# Side-chain changes in a minibinder against a VRR-NUC domain protein

The target was a VRR-NUC domain-containing protein from Armatimonas sp., and the sequence shown may cover just one domain. Its binding site combined basic loops with a helical surface of aromatic and aliphatic side chains.

Target sequence: MPGKRRDGQLCLRGMASIRPRKPRAEVEAQEQRAFFVWLRLHARQFPELRWVHAIPNGLWLGPKRGADAVELGLTAGVWDVFVPVPSSGCHGLYIELKAGRNRLTNEQVAFRTALEPLGFRFVVCRSWIEAVETVCKYLGLEKLGGQ

Starting minibinder, 72 residues: QDDDDEVDPNGNGNGNGDDDEFEPEELEEEKERSLPNMIILLRTTLALPDFTEEDMRTILQVTKDYLAYLLQ

In silico complex, binder last:
């Protein structure tokens, strides 16, 4: 079983598959993917959605290691999604997608504690649809698609 | 909702993700939530006034990923 796949794809050819429980990080990635697909499709109608972006903490996939990522400025505790558009009385909006009962890390709490008084909004979302609703409310957009 | 402000009391959290797996009941709750959400994604995409073939390919790939997620 145990290669990098949970569904029994042939990490160990010819062996019966072993299905470990689905990691919350995989679910979070899938929700974030759906969120950015939705944003990309609707940015044609609402151009400010184009600038919503991910901050890829821990997702450095190059041949280098995490030390290189830190040297390039990746910072523990920064939330994964940023809306760099001032709106709703705030300078910007950070979103963190959390699957199941995942909680913010201490570093993520510290980041929020430091920046929230400076005029940034922070919202934890449990699904891509909550993230969409959050962005639309923050930006004052009409309900998209009758959500 | 109760997760917006909660902090792991031990201060460790789940920053790595790979060390943090669903309990079975928790996974079933995610599946129940995810199917309606995927239907909404499909409906809102199909309702786009300027829907293109590339948009269709994009949504089909996301649908495939959701189905793989749901059928575990």

At the start, the binder's long acidic loop ran along target K22, P23 and R24, while its two helices lay against target V37, W38, L41, W128 and I129. All structures and binding effects described here were computed, and none was measured in an experiment. Each step changed the parent, meaning the best design so far, and was compared with it.

1. F22W+N37I was predicted to bind worse, and the parent was kept. Binder F22 had nestled among target K22, P23, R24, V27 and A99, while binder N37, on the first helix, lay against target W128 and I129. The variant could not be placed reliably. Tryptophan may have been too bulky or isoleucine a poor fit, but their effects could not be separated.

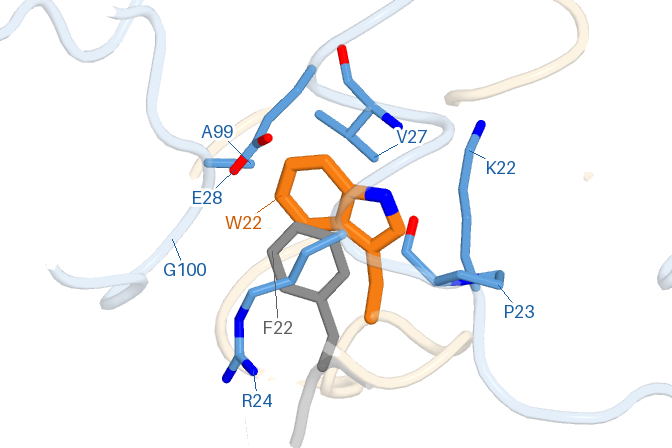
F22W is overlaid on the parent's pose near target P23, R24, V27 and A99, with the old side chain gray, the new one orange and target residues blue. These views use one predicted model apiece and draw its polar contacts as dashes; the text follows the consensus of the predictions, so the two can differ.

2. L41F came out far ahead in the prediction and became the parent. On the binder's first helix, leucine had touched target W38 and W128, and phenylalanine kept both while also reaching A34 and V37. The larger ring probably filled this hydrophobic patch more completely. The pose shifted too, bringing binder D20 against target P23 and A25 and giving binder N37 a backbone hydrogen bond to target W128.

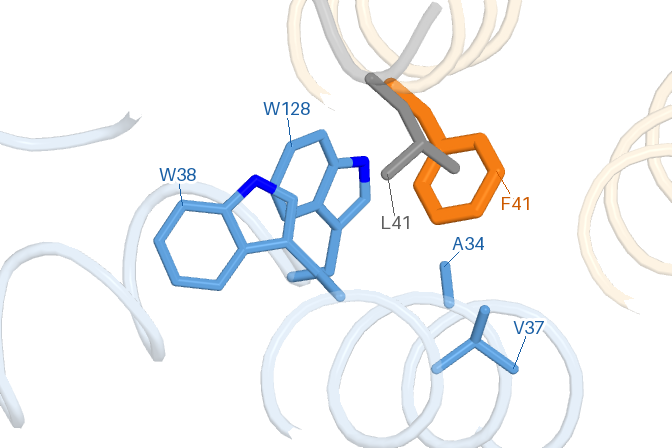
L41F is shown with target A34, V37, W38 and W128.

3. F22D was expected to reduce affinity greatly and was dropped. The binder's loop phenylalanine had rested on target P23, V27 and A99 as well as K22 and R24. No dependable pose emerged with aspartate. Despite the basic neighbours, a small charged group probably could not replace the ring's nonpolar packing.

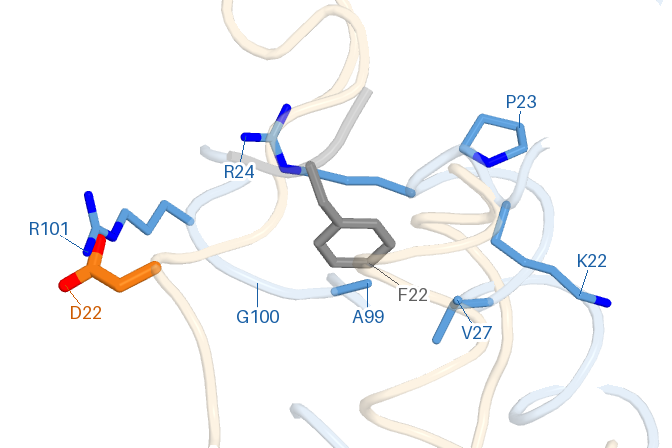
F22D is overlaid on the parent's pose near target K22, P23, R24, V27 and A99.

4. N14M+N37Y was predicted to bind far worse and was set aside. Binder N14 had no lasting target partner, whereas N37 touched target I129 and hydrogen-bonded through its backbone to W128. The variant's placement was uncertain, though a bulky tyrosine might have crowded that close approach.

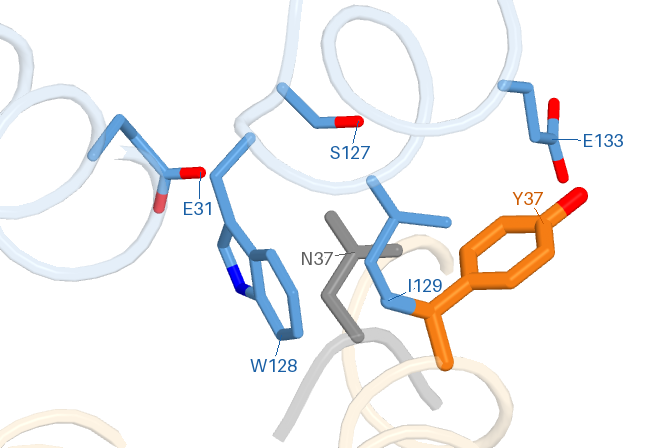
N37Y is shown with target S127, W128 and I129.

5. D20Y fell far behind in the prediction, leaving the parent in place. In the binder's loop, D20 had lain along target P23, R24 and A25, hydrogen-bonding to the backbone of the last two. The tyrosine variant had no trustworthy pose. Aspartate suits the exposed backbone amides at the start of a helix, so losing that fit may explain the result.

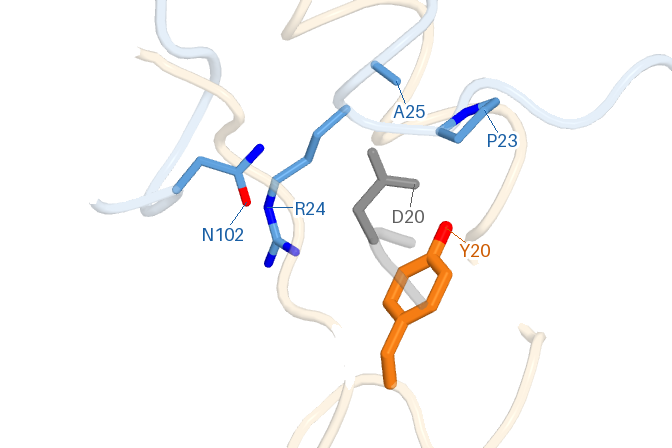
D20Y is overlaid on the parent's pose beside target P23, R24 and A25.

6. V7D was predicted to be harmless but no help, and was not kept. Binder V7, in the loop, had touched target N106, while aspartate found no steady partner. The pose shifted and binder D20 lost its packing on target P23, R24 and A25. The contacts did not explain why these losses cost so little.

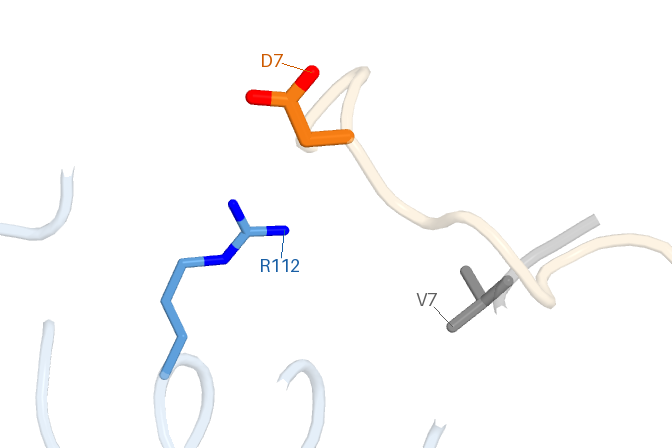
V7D is shown near target R112, with the parent overlaid on the new pose.

7. N14D+F22D was predicted to be very harmful and was discarded. Binder N14 had no stable contact to lose, but the F22 ring was again removed from the patch around target P23 and V27, and no reliable pose remained. F22D alone had been very harmful in the step 3 prediction, so it could account for this result.

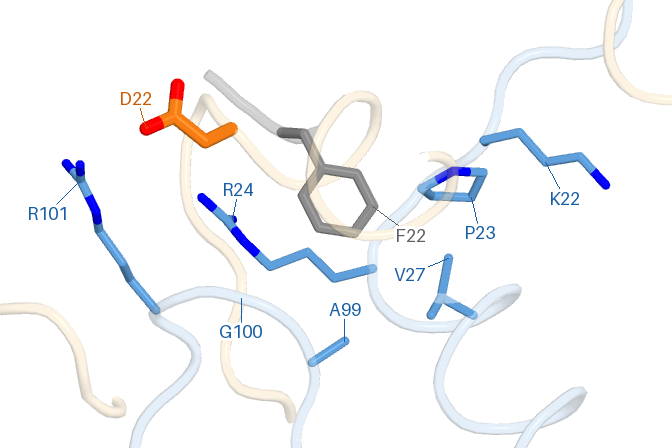
F22D, from N14D+F22D, is overlaid on the parent's pose near target P23, R24, V27 and A99.

8. N14M came out about level in the prediction, so the parent stayed. Methionine reached target R103, where asparagine had made no lasting contact. In the shifted pose, binder T44 packed against target W38, while binder D20 and V62 lost packing on target A25 and R33, respectively. This neutral result pointed to N37Y as the likely problem in step 4.

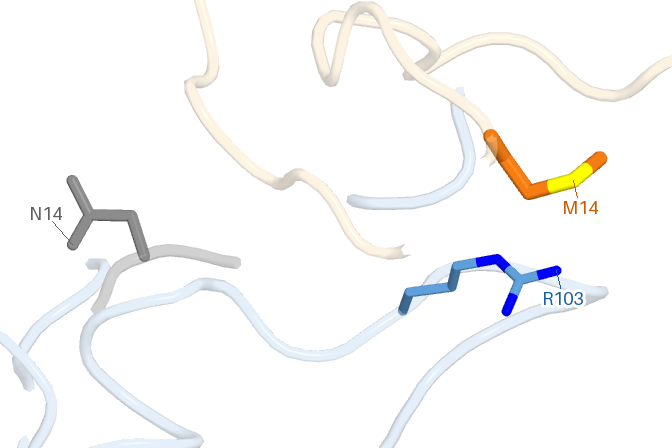
N14M is shown near target R103, with the parent overlaid on the new pose.

9. F22E+T44Q was expected to reduce affinity sharply and was rejected. Binder F22 had covered the patch around target P23 and V27, and T44, on the first helix, had hydrogen-bonded to target W38. The variant could not be positioned with confidence. Glutamate probably shared aspartate's shortcomings at position 22, although T44Q may also have contributed.

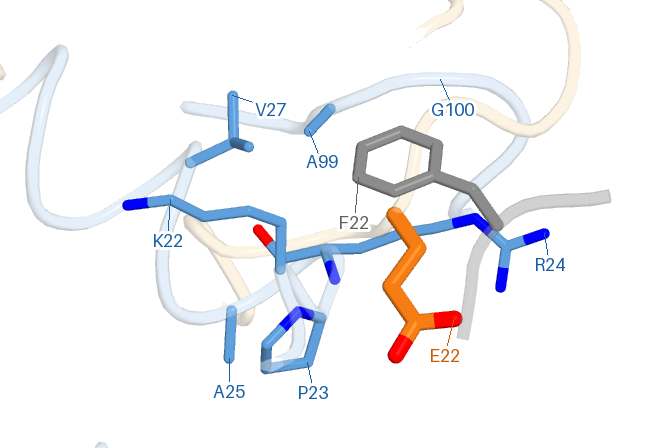
F22E is overlaid on the parent's pose near target P23, R24, V27 and A99.

10. E26D was predicted to bind far worse and was not carried forward. From the first helix, binder E26 had formed a salt bridge with target R24, packed against G100 and R101, and hydrogen-bonded to the R101 backbone. Aspartate made only a salt bridge to R101. The pose moved, and binder D20 lost contacts with target P23, R24 and A25. Since the charge was unchanged, glutamate's extra reach appeared to matter.

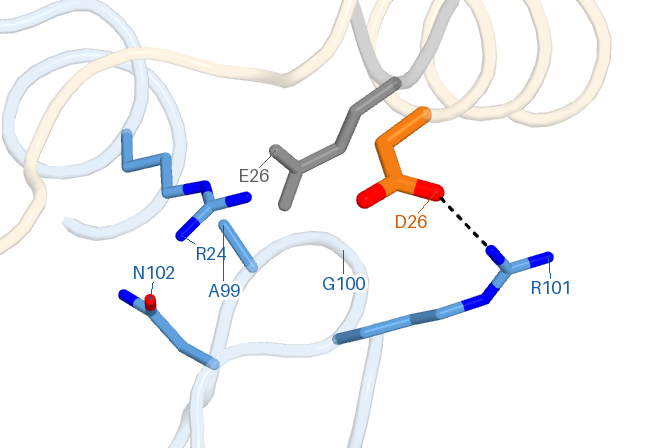
E26D is shown with target R24, G100 and R101.

11. E30Q was expected to enhance affinity and became the parent. Both side chains at this position on the binder's first helix hydrogen-bonded to the backbone of target G100, but glutamine also rested against target V27. A neutral amide was probably easier than a carboxylate to bury beside that nonpolar residue.

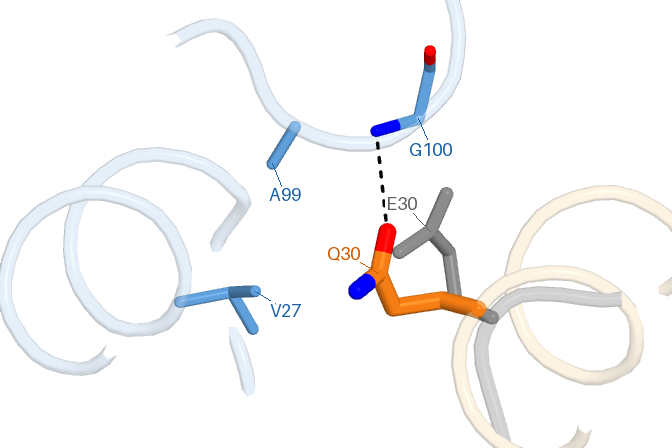
E30Q is shown with target V27, A99 and G100.

12. E26R+Y66S came out far behind in the prediction and was dropped. Binder E26 had linked target R24 and R101, while Y66, on the second helix, touched target Q30 and hydrogen-bonded to E31 and W128. No convincing pose was found. Arginine may have been repelled by the target's arginines, and serine was probably too short for tyrosine's partners, but neither change was tested alone.

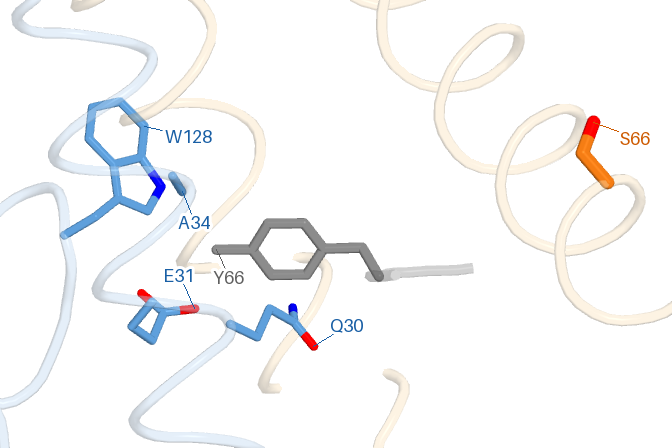
Y66S is overlaid on the parent's pose near target Q30, E31, A34 and W128.

13. F51L+T58Q was predicted to be helpful, and both changes entered the parent. Between the binder's helices, F51 had made no steady target contact, and leucine only grazed target L41. On the second helix, Q58 kept threonine's contact with target V37 and added a hydrogen bond to R40. As the pose shifted, binder D55 gained a salt bridge to target R40, binder T44 a backbone hydrogen bond to target H42, and binder Q61 a contact with target R33. Glutamine's length was a plausible cause, but the gain belonged to the pair.

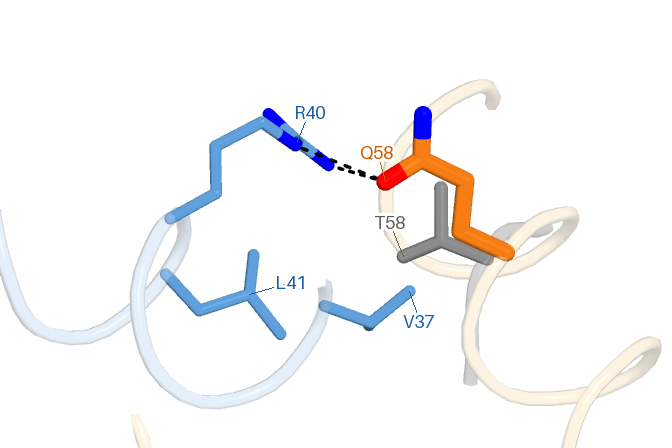
T58Q is shown with target V37, R40 and L41.

14. Q61W was predicted to bind worse, and the parent was retained. Tryptophan lay against target R33, as glutamine had, and binder Y66 gained packing on target Q30. These contacts offered no clear reason for the setback.

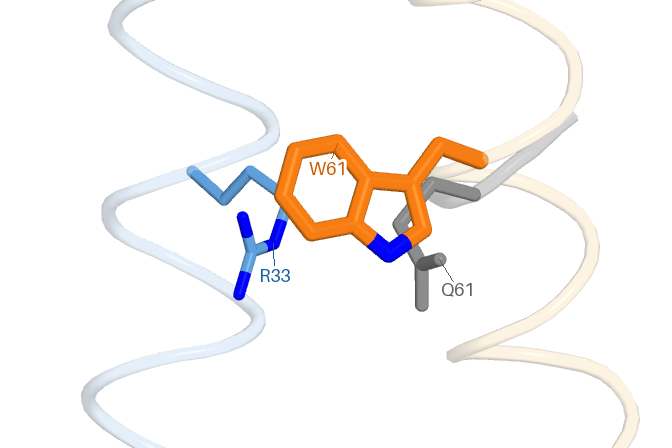
Q61W is shown with target R33.

15. D18W was expected to leave affinity about the same and was not adopted. The binder's loop gave up a salt bridge with target K22 for glancing contacts with target P23, A25 and W60. Binder D20 gained a salt bridge to target R24, while binder D19 and D20 lost hydrogen bonds to target R24 and A25, respectively. The gains and losses may have cancelled.

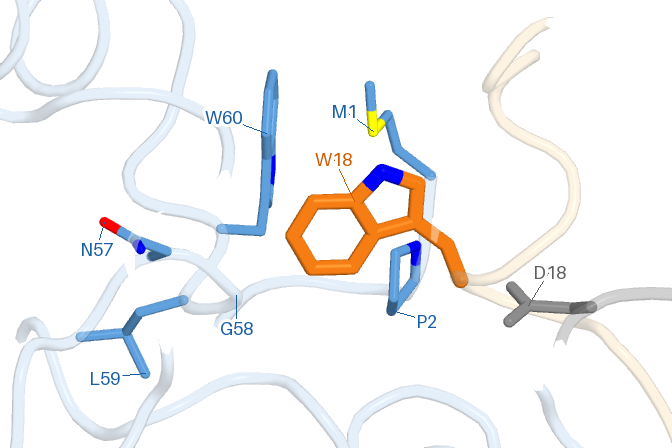
D18W is shown near target M1, P2, L59 and W60, with the parent overlaid on the new pose.

16. V62Q was predicted to be very harmful and was not kept. On the second helix, binder V62 had fitted against target R33, A34 and V37. Glutamine hydrogen-bonded to the backbone of target Q30 but no longer touched V37. Binder D55 lost its salt bridge to target R40, and binder Q58 and Q61 lost packing on target V37 and R33, respectively. A longer polar side chain probably unsettled the way this helix sat.

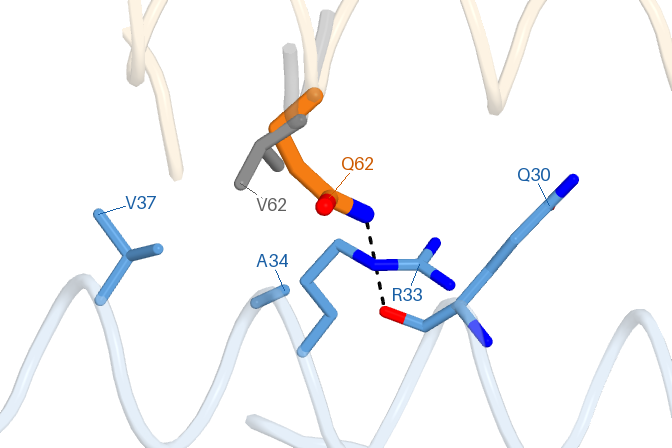
V62Q is shown with target Q30, R33, A34 and V37.

The best design carried E30Q+L41F+F51L+T58Q. It was predicted to bind far better than the start, with a confidently modelled interface.

Final sequence: QDDDDEVDPNGNGNGNGDDDEFEPEELEEQKERSLPNMIIFLRTTLALPDLTEEDMRQILQVTKDYLAYLLQ

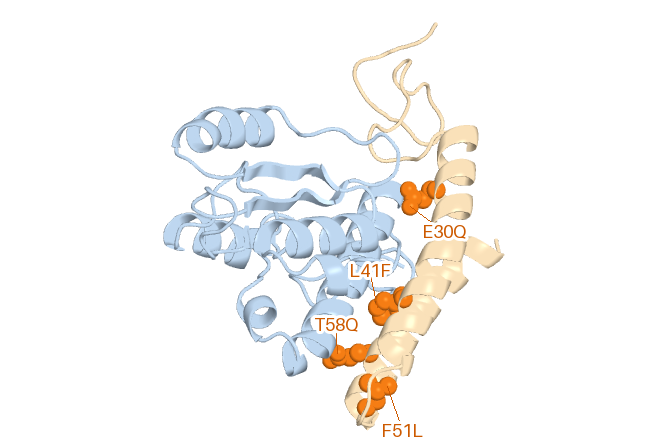
The final complex is shown with the target pale blue, the binder pale orange and the side chains changed by E30Q+L41F+F51L+T58Q as orange spheres.

Against this target, the predictions favored nonpolar packing surrounded by polar side chains of suitable length. The packing came from an aromatic ring at binder position 41 against target A34, V37, W38 and W128, a phenylalanine at binder 22 against target P23, V27 and A99, and a compact valine at binder 62. Among the binder's polar positions, the predictions preferred aspartate at 20 for the target backbone, glutamate at 26 to span target R24 and R101, and neutral glutamine at 30. Binder Q58, reaching target R40, was favored in combination with L51.

The changes to avoid in the binder were an acid at 22, a shorter acid at 26, a long polar side chain at 62, and bulky aromatics at 20, 61 and probably 37. The single changes tried at binder loop positions 7, 14 and 18 made little predicted difference.